# Side-chain swaps in a minibinder against D-aminoacyl-tRNA deacylase

This site on bacterial D-aminoacyl-tRNA deacylase poses a mixed chemical problem. Exposed backbone groups and polar side chains need hydrogen-bond partners, while the phenylalanines and methionines beside them call for nonpolar cover. A binder has to supply both without crowding either.

Target sequence: MKALVQRVSEASVTVEAESYHAAIGPGLCVLLGVEQGDTSEDAAWIAGKLARLRIFRDDEDRMNRSVQDISGEILLISQFTLAGDCRKGNRPSFVRAAPPELGAPLYEEVASHLREKYALPVKMGRFGAMMQVALINDGPVTLMVERTPGS

Starting minibinder, 90 residues: MSFKEKGEKLYELFVKFLESQGKKVKMLNGVPIEYQDEDGNRIKEFSVMFSANGEIIYFVLTQNQEGNYTLQIESKDFELIIKAKSLEVN

The predicted pose of the binder on its target:
Amino acid sequence: MKALVQRVSEASVTVEAESYHAAIGPGLCVLLGVEQGDTSEDAAWIAGKLARLRIFRDDEDRMNRSVQDISGEILLISQFTLAGDCRKGNRPSFVRAAPPELGAPLYEEVASHLREKYALPVKMGRFGAMMQVALINDGPVTLMVERTPGS
Amino acid sequence: MSFKEKGEKLYELFVKFLESQGKKVKMLNGVPIEYQDEDGNRIKEFSVMFSANGEIIYFVLTQNQEGNYTLQIESKDFELIIKAKSLEVN
């Protein structure tokens, strides 16, 4: 399971066909790639990493704060292109992406862990829709968080 | 025409082609986005996961920082990759 994490001052998702809109202020915009073979344990591990990443600045301008410490929000978006062998400008293969019947439940489990265990506000995209995502990077700070099965 | 509009039109053309071949197409997920990767590269991406008669197909258009396009269309048994310096869709 892979998560591309971007520190944002704001982010939003719109699904015009459903008149759906969700937005966050300061926090994380997270693109989540669920892979074939991912489990509920992988979802829990990724959620814990997202909640505890120290990428927000403290009073001394050091990256010592988590999204939890700043009382920030998370926008969580399902993105299949992060699954498998995704590489910069190289020929990626997406056939390792989880099918919807696996991907959608695990995507929801990540959100549930963030809300229930870490008390974080989580806004979500709409699985099965054409989404429009907008964000304002804060920094920028971008990093990949990943858990491979059997590692 | 914006990158997103080019992606949408190419996707619509590909769907029309599949439908002309008797395929029933269902869009499963789509995430047009511009983001910065871990190495600081700005990536424009138009991505759709869809099914054609139950076969899952991935449609991914990217534009790198140099303005070069890559279109990748992939399933378990099929792969098409097109690279171009320019893209015009009518």
């Amino acid at each position: 399971m892979k998560a591309l994490v971007q520190r944002v001052s704001e982010a939003s998702v719109t699904v015009e066909a459903e008149s759906y809109h969700a937005a966050i202020g300061p926090g994380l915009c997270v693109l989540l790639g669920v892979e074939q073979g991912d489990t509920s344990e992988d979802a829990a591990w990724i959620a814990g990493k997202l909640a505890r990443l120290r990428i927000f600045r403290d009073d001394e301008d050091r990256m010592n704060r988590s999204v939890q410490d700043i009382s920030g929000e998370i926008l969580l978006i399902s993105q299949f292109t992060l699954a498998g062998d995704c590489r910069k400008g190289n020929r990626p293969s997406f056939v390792r992406a989880a099918p919807p019947e696996l991907g959608a439940p695990l995507y929801e489990e990540v959100a549930s862990h963030l809300r229930e265990k870490y008390a974080l506000p989580v806004k979500m995209g709409r699985f099965g829709a054409m989404m429009q995502v907008a964000l304002i990077n804060d920094g920028p700070v971008t990093l990949m968080v990943e858990r491979t099965p059997g590692s | 025409m914006s990158f997103k509009e080019k992606g949408e039109k190419l996707y619509e053309l590909f769907v029309k082609f599949l439908e002309s071949q008797g395929k029933k197409v269902k869009m499963l997920n789509g995430v047009p986005i511009e983001y910065q990767d871990e190495d600081g590269n700005r990536i424009k991406e138009f991505s759709v996961m869809f099914s054609a008669n139950g076969e899952i197909i991935y449609f991914v258009l990217t534009q790198n920082q140099e303005g070069n396009y890559t279109l990748q269309i992939e399933s378990k048994d099929f792969e098409l990759i097109i690279k171009a310096k320019s893209l015009e869709v009518n």

Structures and outcomes here are computed, not measured, so every verdict on binding is a prediction from a modeled interface. Each variant is built on the reference, the best design so far, and compared with it.

## V48F/M49V

Both swaps lie in binder strand 2, where V48 grazes target F80 and M130, and M49 rests against target F80 and P100. The variant scores far below the reference and is dropped. It has no reliable modeled placement, so added bulk at 48 and lost reach at 49 both remain possible causes.

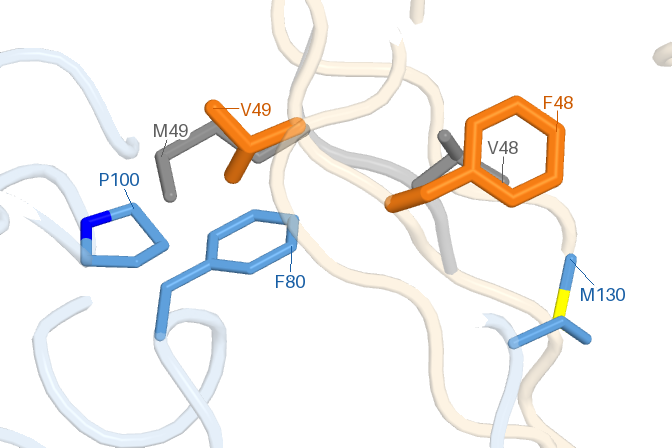
V48F and M49V near target F80, P100 and M130, with old side chains gray, new ones orange and target residues blue. Only one of the repeated predictions is pictured each time, with dashes for its possible hydrogen bonds; the discussion ignores those that don't recur across predictions.

## G30Y

G30, in binder strand 1, forms backbone hydrogen bonds with target A129 and M131. Tyrosine here is predicted to be severely damaging and is not kept. No dependable complex emerges, probably because such closely paired backbones leave little room for a large ring.

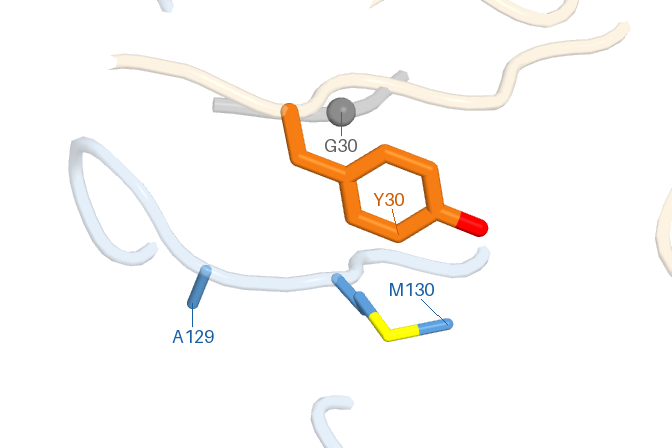
G30Y beside target A129 and M130.

## Y58F

In binder strand 3, Y58 lies against target F80, F94, V95 and A97 and hydrogen-bonds to the F94 backbone. The swap is predicted to be tolerated, and the reference stands. Phenylalanine loses the hydrogen bond but keeps the packing, suggesting that the hydroxyl adds little.

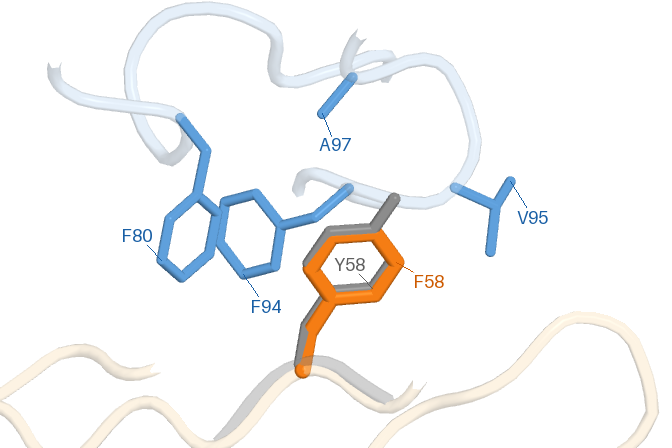
Y58F among target F80, F94, V95 and A97.

## G30Y/Y58I

This variant replaces the binder glycine paired with target A129 and M131, along with the ring covering target F80, F94, V95 and A97. The predicted effect is negative, and both swaps are discarded.

Binder Y30 only brushes target A129, and neighboring L28 loses its backbone bond to target G128, as though the strand were pried away. Binder I58 retains only target F80 and F94. The contacts do not explain why the pair suffers less than G30Y alone.

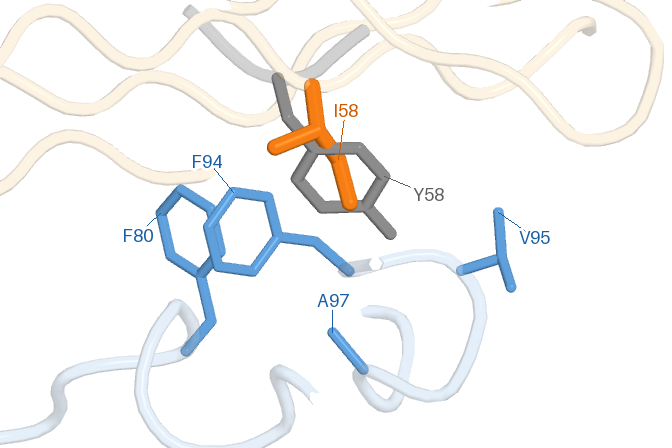
Y58I with target F80, F94, V95 and A97.

## S47M/K83A

S47 in binder strand 2 hydrogen-bonds to target Q79 and touches F80, while K83 in strand 5 has no lasting target partner. The pair scores far below the reference and is set aside. No credible bound arrangement is found. Replacing a small polar contact with a long nonpolar chain seems the likelier cause, though it is not tested alone.

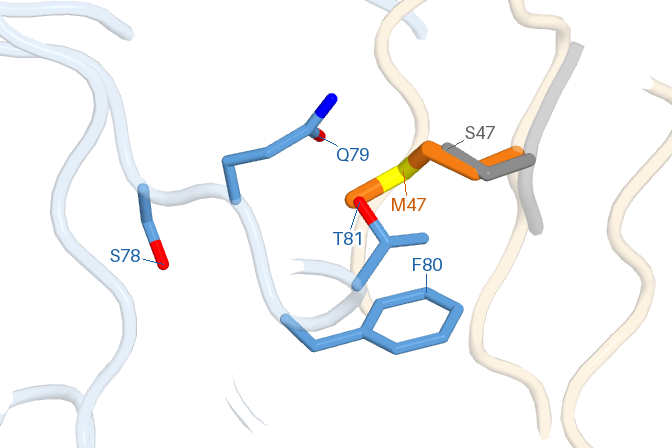
S47M near target S78, Q79, F80 and T81.

## K4R/V31I

Binder K4, in helix 1, leans on target Q132, and binder V31, in strand 1, on target Q79. The predicted effect is neutral, so neither swap carries forward. Arginine adds a hydrogen bond to target Q132, and isoleucine extends to target S78 and F80. Extra contacts evidently need not improve a design.

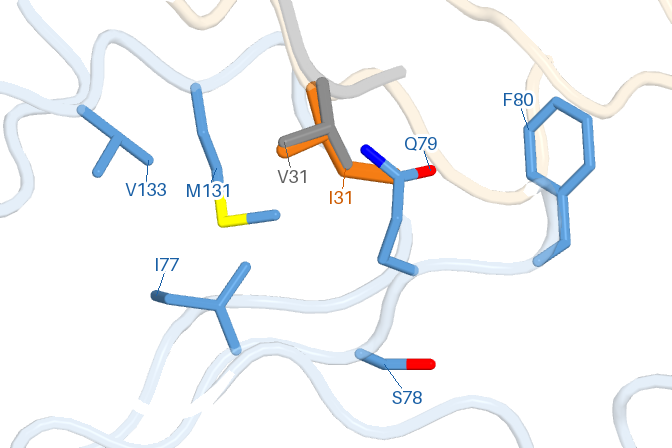
V31I amid target I77, S78, Q79, F80, M131 and V133.

## D37K/F59H

Binder D37 in strand 1 skims target T142, and binder F59 in strand 3 skims target F80. Together the swaps are predicted to be damaging and are dropped. Lysine remains marginal and histidine makes no stable contact, so the interface offers little explanation. A more polar residue at 59 might disturb the binder's own packing.

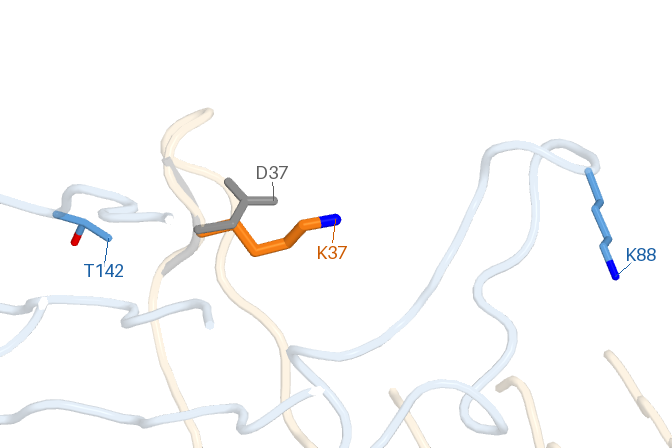
D37K near target K88 and T142.

## N29L/Q72H

N29 in binder strand 1 hydrogen-bonds to the backbone of target S78. Q72 in binder strand 4 bonds to the backbone of target P92 and touches F94. This variant scores far above the reference and replaces it.

Leucine nestles against target S78 and F127, while histidine keeps the F94 contact. Elsewhere, binder E38 gains a salt bridge to target R87, binder Y58 loses its hydrogen bond, and binder I81 leaves target R91. Nonpolar cover for F127 plausibly helps, but neither swap can be credited alone.

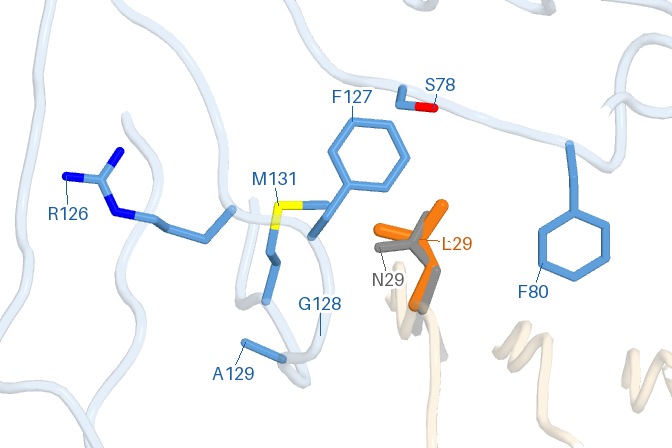
N29L with target S78, F80, F127 and their neighbors.

## I33L/Q36N

Along binder strand 1, I33 meets target L31 and V133, while Q36 touches target P140 and bonds through its backbone to target Q6 and T142. The variant scores level with the reference, which stays. Leucine keeps the same partners and asparagine loses only the T142 bond, so these conservative swaps seem to preserve what matters.

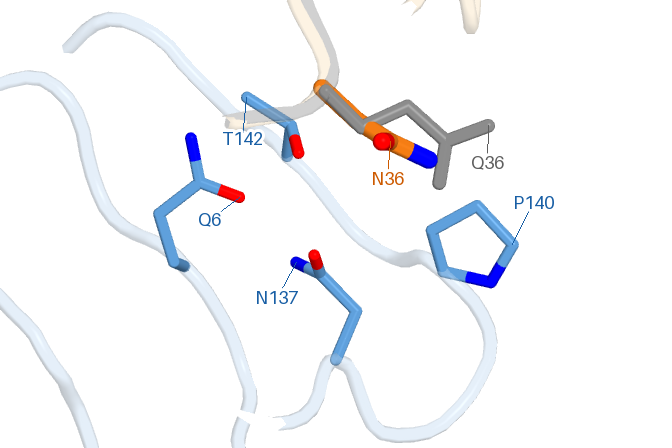
Q36N near target Q6, N137, P140 and T142.

## F46Y/M49F

In binder strand 2, F46 contacts target M130, and M49 contacts target F80 and P100. The predicted effect is strongly negative, and the pair is rejected. The complex is too uncertain to interpret. Both variants that replace M49 fare badly, hinting that its flexible, unbranched chain matters, although each carries a second swap.

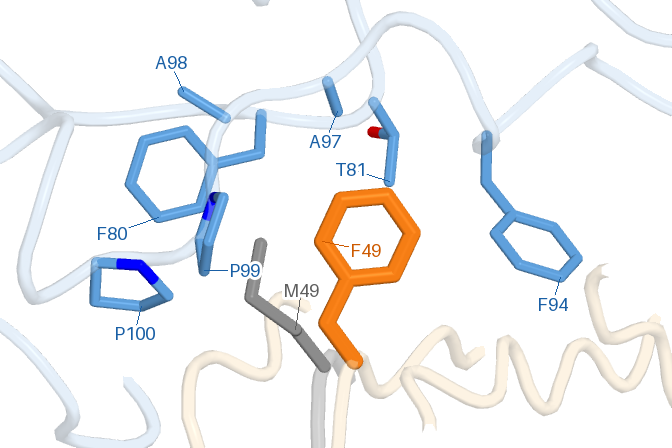
M49F with target F80, F94, P100 and nearby residues.

## M27F/Y35K

Binder M27 lies over target A129 and M130, and Y35, farther along strand 1, rests on target L4. Scoring below the reference, this variant is not retained.

Phenylalanine keeps methionine's partners, but lysine makes only glancing contacts. Binder L29 also loses target S78, and binder Q36 its bond to target T142. Trading a ring for a charge near target L4 and L31 may be the cost.

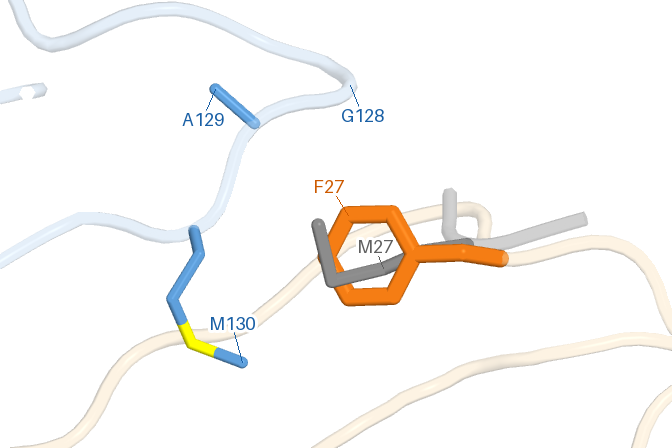
M27F beside target G128, A129 and M130.

## K4S

K4 in binder helix 1 touches target Q132. Serine is predicted to be tolerated, leaving the reference unchanged. It has no persistent target contact, and since the arginine variant is also neutral, this position appears to contribute little.

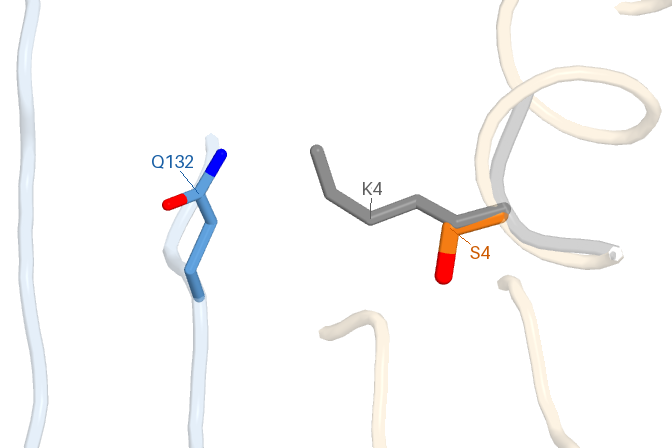
K4S and target Q132.

## M27I/E79S

M27 in binder strand 1 covers target A129 and M130, and E79 in binder strand 5 forms a salt bridge with target R91. The pair is predicted to be advantageous and becomes the reference.

Isoleucine keeps target A129, serine hardly reaches R91, and binder V48 now settles against target M130. A beta-branched residue may steady strand 1, and an exposed salt bridge is often worth little, but the separate effects are unknown.

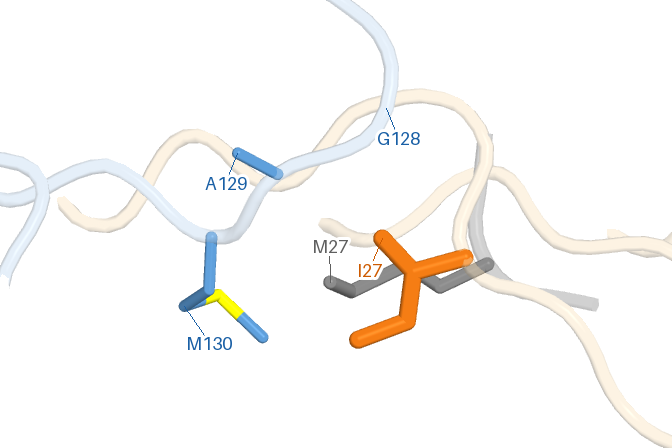
M27I beside target G128, A129 and M130.

## L29Q/Y35R

In binder strand 1, L29 sits against target S78 and F127, and Y35 against target L4. The predicted effect is negative, so the reference holds.

Glutamine hydrogen-bonds to target S78 but gives up F127, while arginine still reaches L4. Binder Q36 and E38 both lose contact with target T142. Polar replacements seem to suit these partly nonpolar surfaces poorly, though either swap could be responsible.

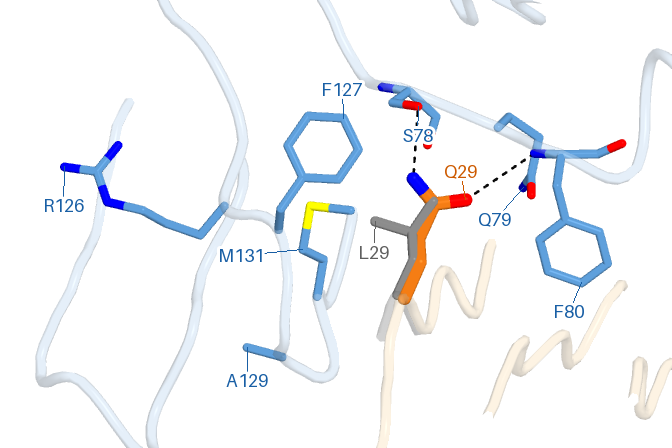
L29Q with target S78, Q79, F127 and their neighbors.

## L29W/E38Q

Binder L29 touches target S78 and F127. E38, in a binder loop, lies along target T142, L143 and M144 and bonds to the M144 backbone. The variant scores far below the reference and is discarded.

Tryptophan reaches additional target residues, including Y107, G125 and R126, whereas glutamine keeps only packing against M144. Binder V31 shifts from target Q79 to I77. The large ring may displace the strand, the loop may lose its anchor, or both.

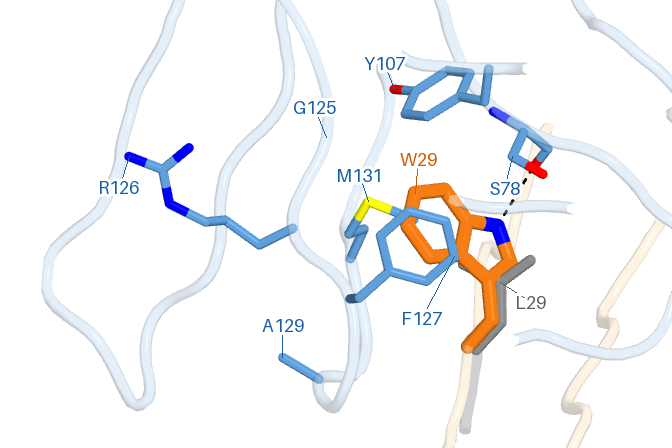
L29W among target S78, Y107, G125, R126, F127, A129 and M131.

## P32V

P32 in binder strand 1 rests on target M130. The predicted effect of valine is positive, and this variant becomes the reference. Binder V32 forms backbone hydrogen bonds with target M131 and V133. Proline lacks an amide hydrogen, so restoring that donor with a strand-favoring residue probably helps by extending the pairing between the chains.

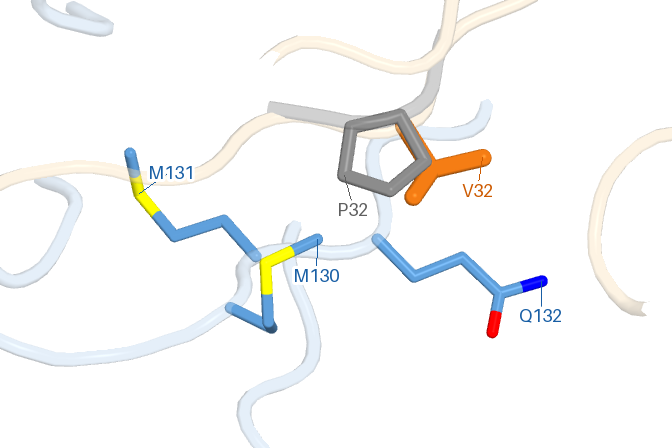
P32V alongside target M130, M131 and Q132.

## V48Y

V48 in binder strand 2 contacts target M130. Tyrosine is predicted to be tolerated but is not adopted. It keeps the same partner, while contact with M130 also shifts from binder I27 to V32. Room for a ring here points toward M49V as the trouble in V48F/M49V, although the surrounding design has since changed.

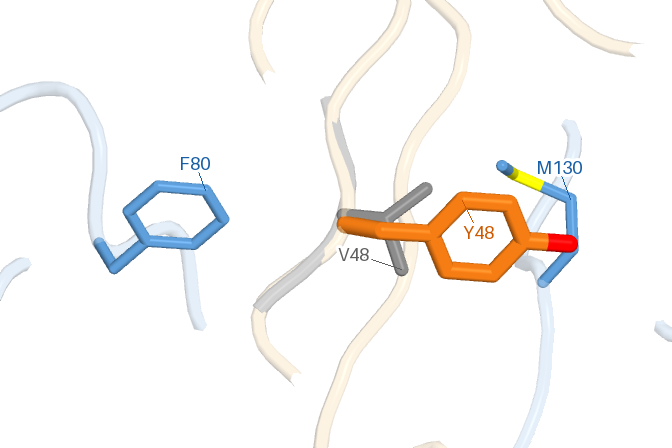
V48Y near target F80 and M130.

## M27I/N29L/P32V/Q72H/E79S

The best design combines these five swaps. It scores far above the start, and its interface is modeled with confidence.

Final sequence: MSFKEKGEKLYELFVKFLESQGKKVKILLGVVIEYQDEDGNRIKEFSVMFSANGEIIYFVLTQNQEGNYTLHIESKDFSLIIKAKSLEVN

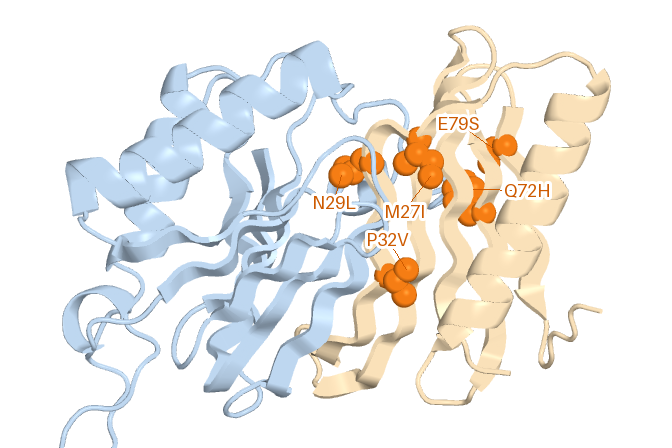
The final complex, with the target pale blue, the binder pale orange and side chains that differ from the start as orange spheres.

## What this target wants

The predictions favor a binder strand whose backbone, at positions 28, 30 and 32, pairs with target G128, A129, M131 and V133. Glycine suits 30, and valine outperforms proline at 32. Paired swaps, which are weaker evidence, support isoleucine at 27 and a medium nonpolar residue at 29 against target F127, accompanied by serine at 79 and histidine at 72.

Around target F80 and F94, the favored binder keeps flexible M49 and an aromatic ring at 58, with small, polar S47 bonding to target Q79. It also keeps Y35 on target L4 and E38 at the target M144 backbone. Binder positions 4 and 48 appear permissive.

The predictions argue against bulk at binder position 30 and, less certainly, against a long chain at 47, a polar or oversized residue at 29, a positive charge at 35, and valine or phenylalanine at 49.